The target is ribosome maturation factor RimM from Entomospira.

Target sequence: MINKDAYLAIGKLHAPFALKGGVKFLSYSEDVKALRKLIGKPLLFLRAQEKFTIHIERVEIKGDSLILFLAGYDNPEMVKEALKGGELYAPRSLASTLARDEFYLSDLIGLEIIYEGNVIGQCVSYFEAAHTVVEVRMQSGELRYFPFIKEYFDMPNFTKKAVVLLRGDLLE

Starting binder sequence: DRGDETAREVWDEMSPATRRSFLRALPITAAEVLAVIDENPGITFSAFLDRFADNGGYPFDPDRFRYLR

All structures and outcomes here are computed predictions, and none comes from an experiment.

If A25F+N55R were made in the binder, would binding to the target suffer? Yes, it is predicted to suffer badly. A25, in the binder's second helix, nestles against target V133, Y145 and F146 while its backbone hydrogen-bonds to H131. Phenylalanine gives these up for target P147 and L170, and the binder shifts, suggesting that the ring does not fit. Loop position 55 makes no lasting contact with either side chain. The starting design remains the running best.

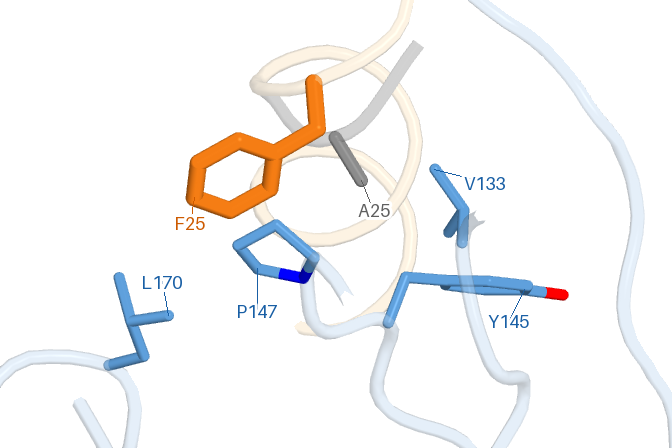
A25F near target V133, Y145, P147 and L170, with the old side chain gray, the new one orange and target residues blue. Here and below, any dashes link polar atoms that lie close in one sampled model; the description keeps to bonds found in a majority of the models.

Which way does A17I+A53P shift affinity for the target? Neither way; predicted affinity is about the same. In the second helix, isoleucine turns a glancing contact with target R144 into real packing, while proline, like alanine, only skims the target near A129. Binder D54 loses its backbone hydrogen bond to target A129, but binder F52 now rests on that residue. These small changes may cancel, and neither mutation is kept.

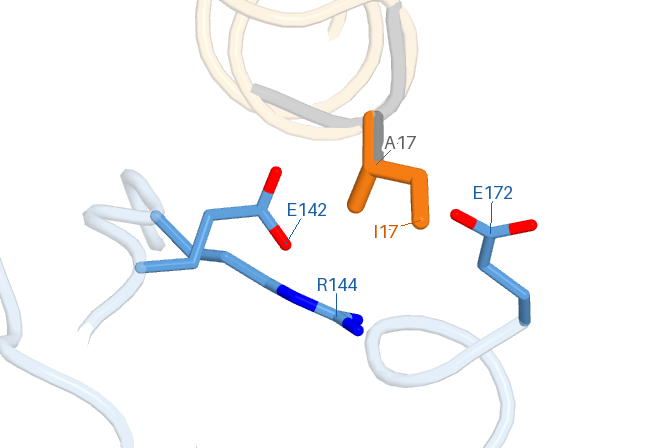
A17I beside target E142, R144 and E172.

Is A53G+D54S worth making? Not for binding, as no real change is expected. Loop position 53 hardly reaches the target before or after, and serine at 54 loses the backbone hydrogen bond to target A129. That bond again looks dispensable, and the running best stays as it is.

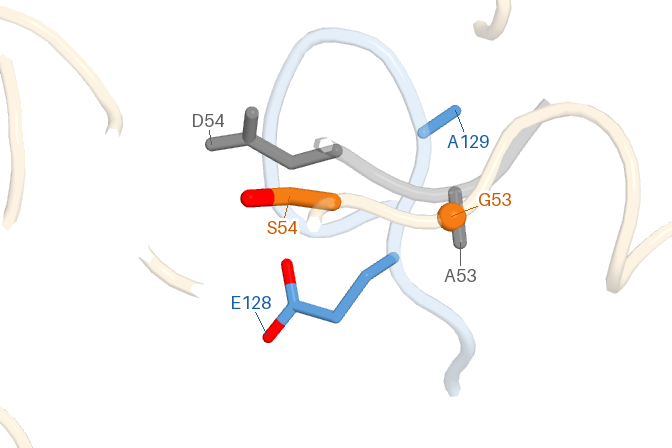
A53G+D54S beside target E128 and A129.

Weaker or stronger: the binder with F45W+F60S? Stronger, the prediction says. Neither phenylalanine has a steady contact with the target. The larger tryptophan, in the fourth helix, just reaches target Y145, while serine in the loop at 60 still has no steady partner. Binder D54 gains packing on target A130, and binder L26 loses a backbone hydrogen bond to it. These modest changes do not clearly explain the gain or show which mutation supplies it. Both are carried into the new running best.

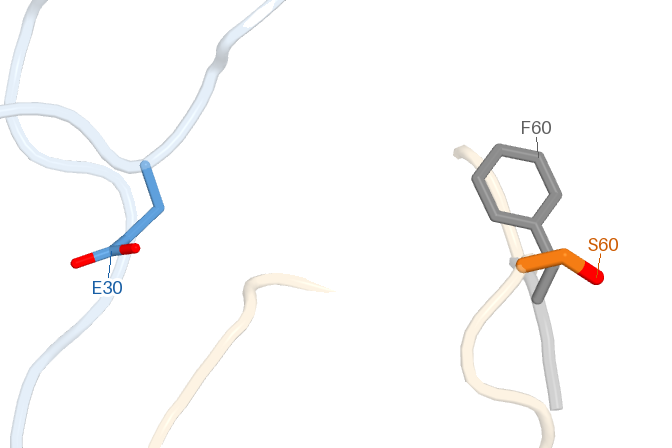
F60S with target E30.

Would T18K+F65W hurt binding? Yes, binding is predicted to weaken. In the second helix, lysine trades threonine's hydrogen bond to the backbone of target L143 for a salt bridge with E135, and binder S15 loses its hydrogen bond to target E142. F65, in the binder's tail, lies among target F103, F148, I149 and F153. Tryptophan keeps most of that site but exchanges target F153 for P156. Either larger side chain could be the poorer fit, and both are dropped.

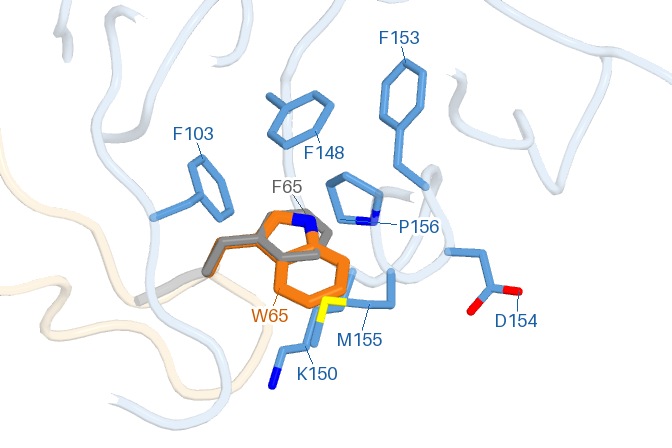
F65W among target F103, F148, K150, F153, D154, M155 and P156.

In which direction does A25G+A53M move affinity? Downward; predicted affinity drops sharply. Without alanine's methyl group, position 25 loses its packing on target V133, Y145, F146 and P147, along with its backbone hydrogen bond to H131. Binder S21 and F22 lose packing too, and methionine's new contact with target E128 does not compensate. Glycine also tends to destabilize helices. Together with the first step, this suggests that position 25 needs a side chain, but a small one.

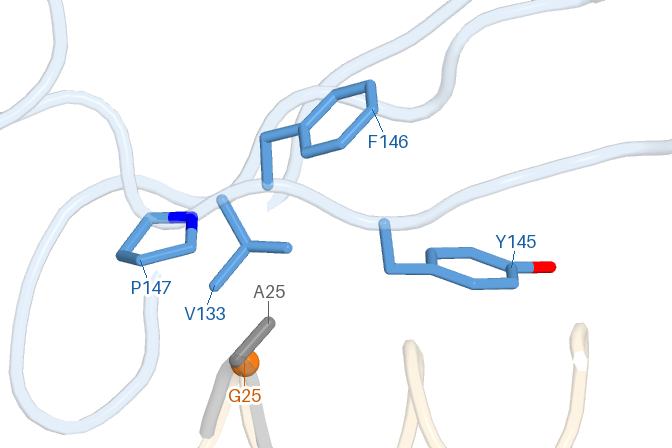
A25G facing target V133, Y145, F146 and P147.

Would S21Q+L26I be worth it? Probably not; binding is predicted to fall a long way. Both positions lie in the second helix. Serine hydrogen-bonds to the backbone of target Y145, whereas the longer glutamine bonds to the backbone of L170. Isoleucine keeps leucine's contact with target F127 and adds others at A129 and A130, but binder A25 loses its hold on target H131 and F146. The helix may be sitting less snugly, through either mutation.

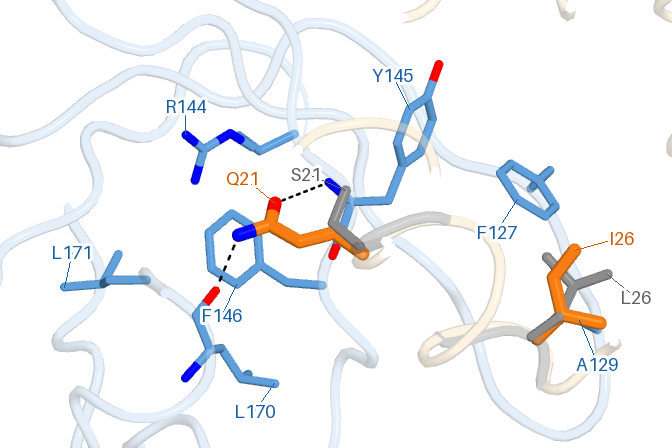
S21Q+L26I near target F127, A129, R144, Y145 and L170.

Is the binder with T18A+F52Y weaker or stronger? Much stronger, by prediction. Alanine gives up threonine's contacts with target L143 and Y145 and packs on R144 instead. In the fourth helix, tyrosine only brushes target E128 to A130, where phenylalanine rests on A129. Binder R2, S15 and S21 gain contacts with target L143, E142 and F146 respectively, though S21 and F22 lose other packing. A small, helix-favoring alanine may let the second helix settle better, but its effect cannot be separated from the tyrosine's. Both mutations join the running best.

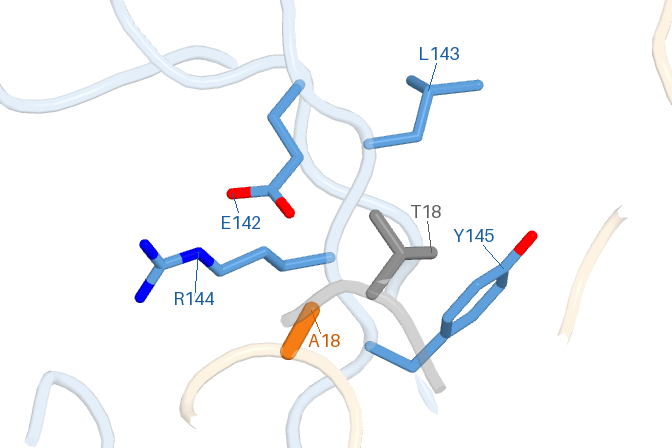
T18A beside target E142, L143, R144 and Y145.

If G57M+R69D were made, would binding suffer? Yes, a heavy loss is predicted. The loop backbone at G57 hydrogen-bonds to target A130. With methionine that bond disappears, as does the one from binder G56 to target A129. At the end of the tail, aspartate removes arginine's salt bridge with target E128, and binder Y67 loses contact with E128 as well. Both the altered loop and the reversed charge are plausible causes, and neither is kept.

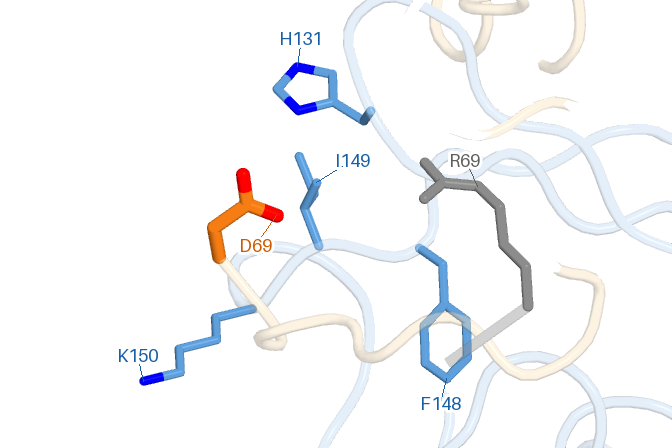
R69D near target H131, F148, I149 and K150.

Which way does affinity go with D63N+R66N? Steeply downward, in the prediction. Despite sitting near the like charge of target E151, binder D63 packs along I149 to E151 and hydrogen-bonds to the backbone there. Asparagine holds none of this. At 66, the salt bridge with target E30 gives way to packing on L105, and the whole binder shifts. The two charged residues may help keep the tail in place.

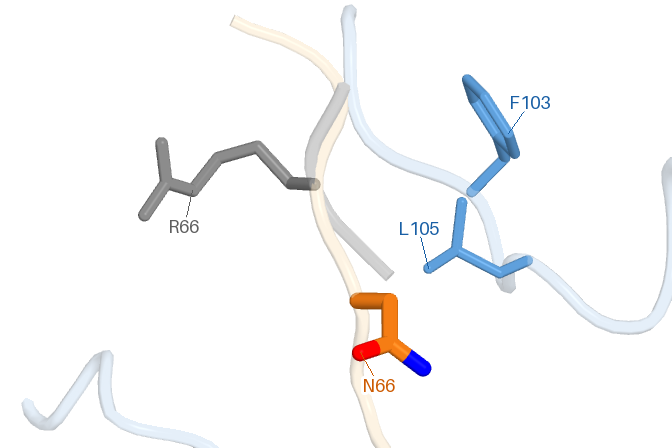
R66N near target F103 and L105.

Is R2L+G56F a worthwhile step? Probably not; predicted binding is far weaker. Near the start of the binder, leucine keeps arginine's packing on target L143 but cannot make its hydrogen bond to Y145. Phenylalanine at 56 leans on target E128 and loses glycine's backbone hydrogen bond to A129. Each mutation gives up a polar contact, so either could be responsible.

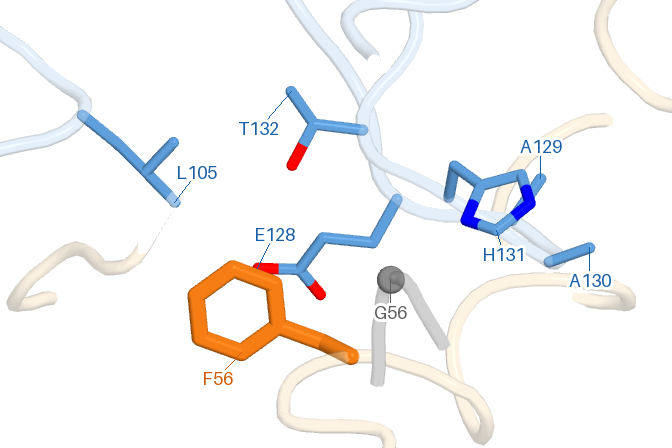
G56F near target L105, E128, A129, A130, H131 and T132.

Weaker or stronger with A53G+G56A? Far weaker, according to the prediction. Position 53 stays at the fringe of the interface, while even alanine at 56 loses the bond to target A129, and contacts along the second helix rearrange. Since A53G is part of a harmless pair in an earlier design, G56A is the likelier cause. The loop may need a backbone shape that only glycine adopts easily.

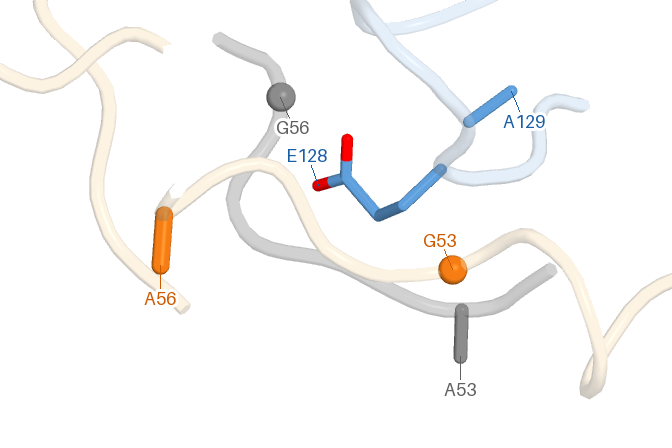
A53G+G56A beside target E128 and A129.

Would binding suffer under G56T+S60R? Yes, it is expected to suffer greatly. Threonine also loses the bond to target A129, and arginine gives up serine's faint touch on target E30. Binder R2 comes away from target L143 and Y145. Every replacement of G56 breaks the same bond and fares poorly, which points to the glycine, although each comes with a second mutation.

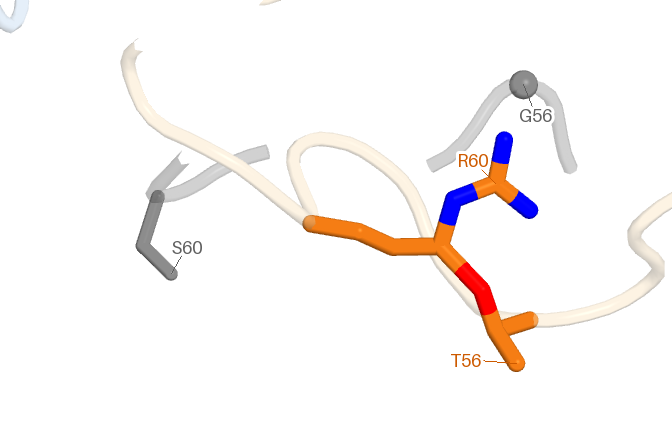
G56T+S60R, with no target residue close enough to be drawn.

What direction does affinity take with S21E+L26Y? Downward; a large drop is predicted, and the binder can no longer be placed on the target with confidence. In the running best, S21 bonds to the backbone of target Y145 and packs on F146, while L26 rests on F127. There are no reliable new contacts to compare, but larger side chains may crowd this face of the helix, as glutamine at 21 may also do.

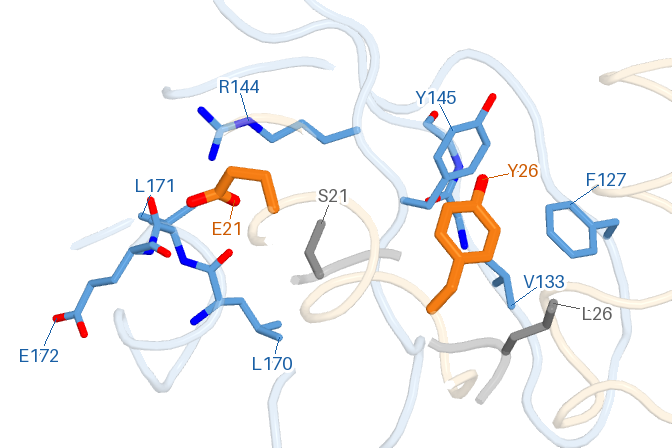
S21E+L26Y laid onto the running best's pose, near target F127, V133, E135, R144 and Y145.

Is there anything to gain from F65M+Y67L? Probably not; binding is predicted to fall steeply. Methionine keeps only target F103 from phenylalanine's broad site. Leucine loses tyrosine's hydrogen bonds to target E128 and T132 and its packing on L105, and merely grazes E102 and F103. The binder shifts, and its G56 and G57 lose their backbone bonds. The rings seem to provide a shape and a hydroxyl group that these hydrophobic substitutes lack.

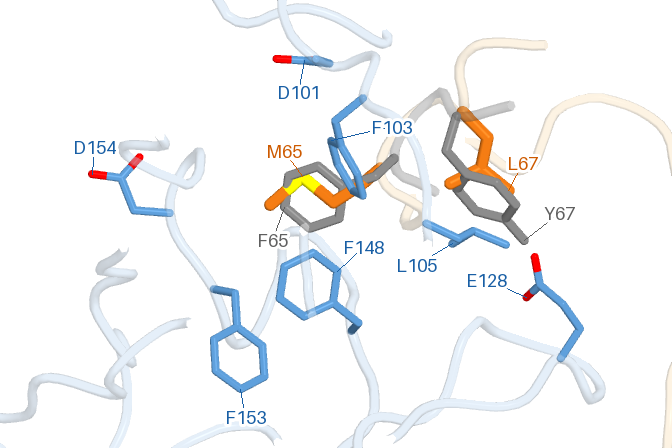
F65M+Y67L near target F103, L105, E128, F148 and F153.

Does R24F+S60D make the binder weaker or stronger? Much weaker, the model predicts. In the second helix, phenylalanine trades arginine's salt bridge with target D169 for packing on P147, Y152 and L170, while binder A18 and S21 lose packing nearby. Aspartate at 60 has no steady contact, though it could be repelled by target E30. The added hydrophobic contact does not appear to make up for these changes, and the pair is dropped.

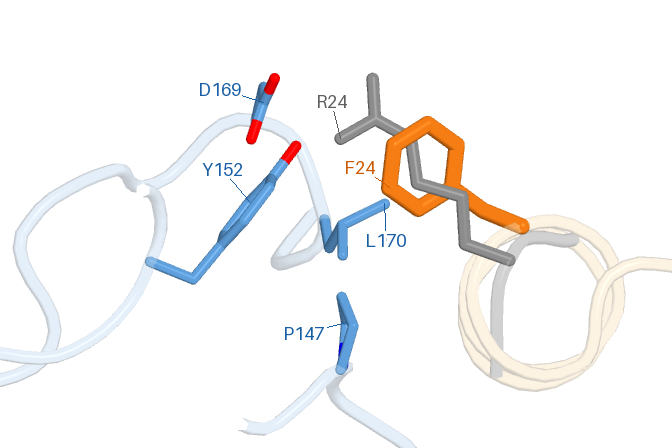
R24F among target P147, Y152, D169 and L170.

The best design overall carries T18A+F45W+F52Y+F60S. It is predicted to bind far better than the starting design, and its interface is modelled with confidence.

Final binder sequence: DRGDETAREVWDEMSPAARRSFLRALPITAAEVLAVIDENPGITWSAFLDRYADNGGYPSDPDRFRYLR

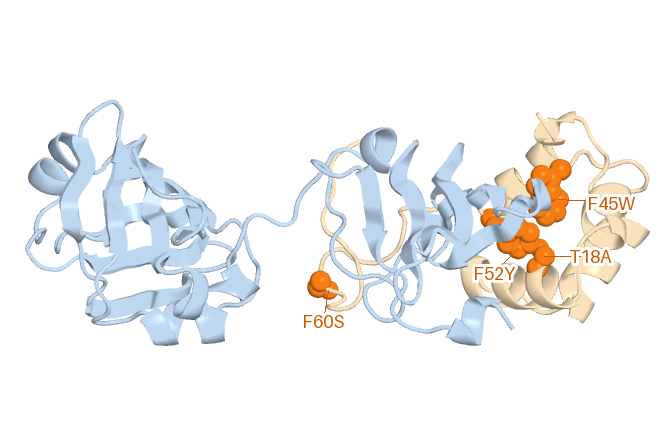
The final complex, with the target pale blue, the binder pale orange and the side chains that differ from the start as orange spheres.

What does this target want from a binder? The predictions favor a helix lying close against target E142 to P147, with small side chains at binder positions 18, 21 and 25 and an arginine at 24 to meet target D169. Around it, binder L26 and L49 cover target F127, while binder R2 and W45 hydrogen-bond to target Y145. They also favor glycines at 56 and 57, whose backbones pair with target A129 and A130.

In the tail, the favored residues are F65 in the hydrophobic site around target F103, F148 and F153, and Y67 bonding to target E128 and T132. Binder D63 holds the target backbone at K150 and E151, binder L68 pairs with it at F103 and L105, and arginines at 66 and 69 meet target E30 and E128.

Binder positions 17, 53 and 54 look tolerant in the starting design. The predictions argue against larger residues at 21 or 25, glycine at 25, replacing the loop glycines, and removing the tail's rings or charges. Because every step pairs two mutations, these preferences for single positions remain inferences.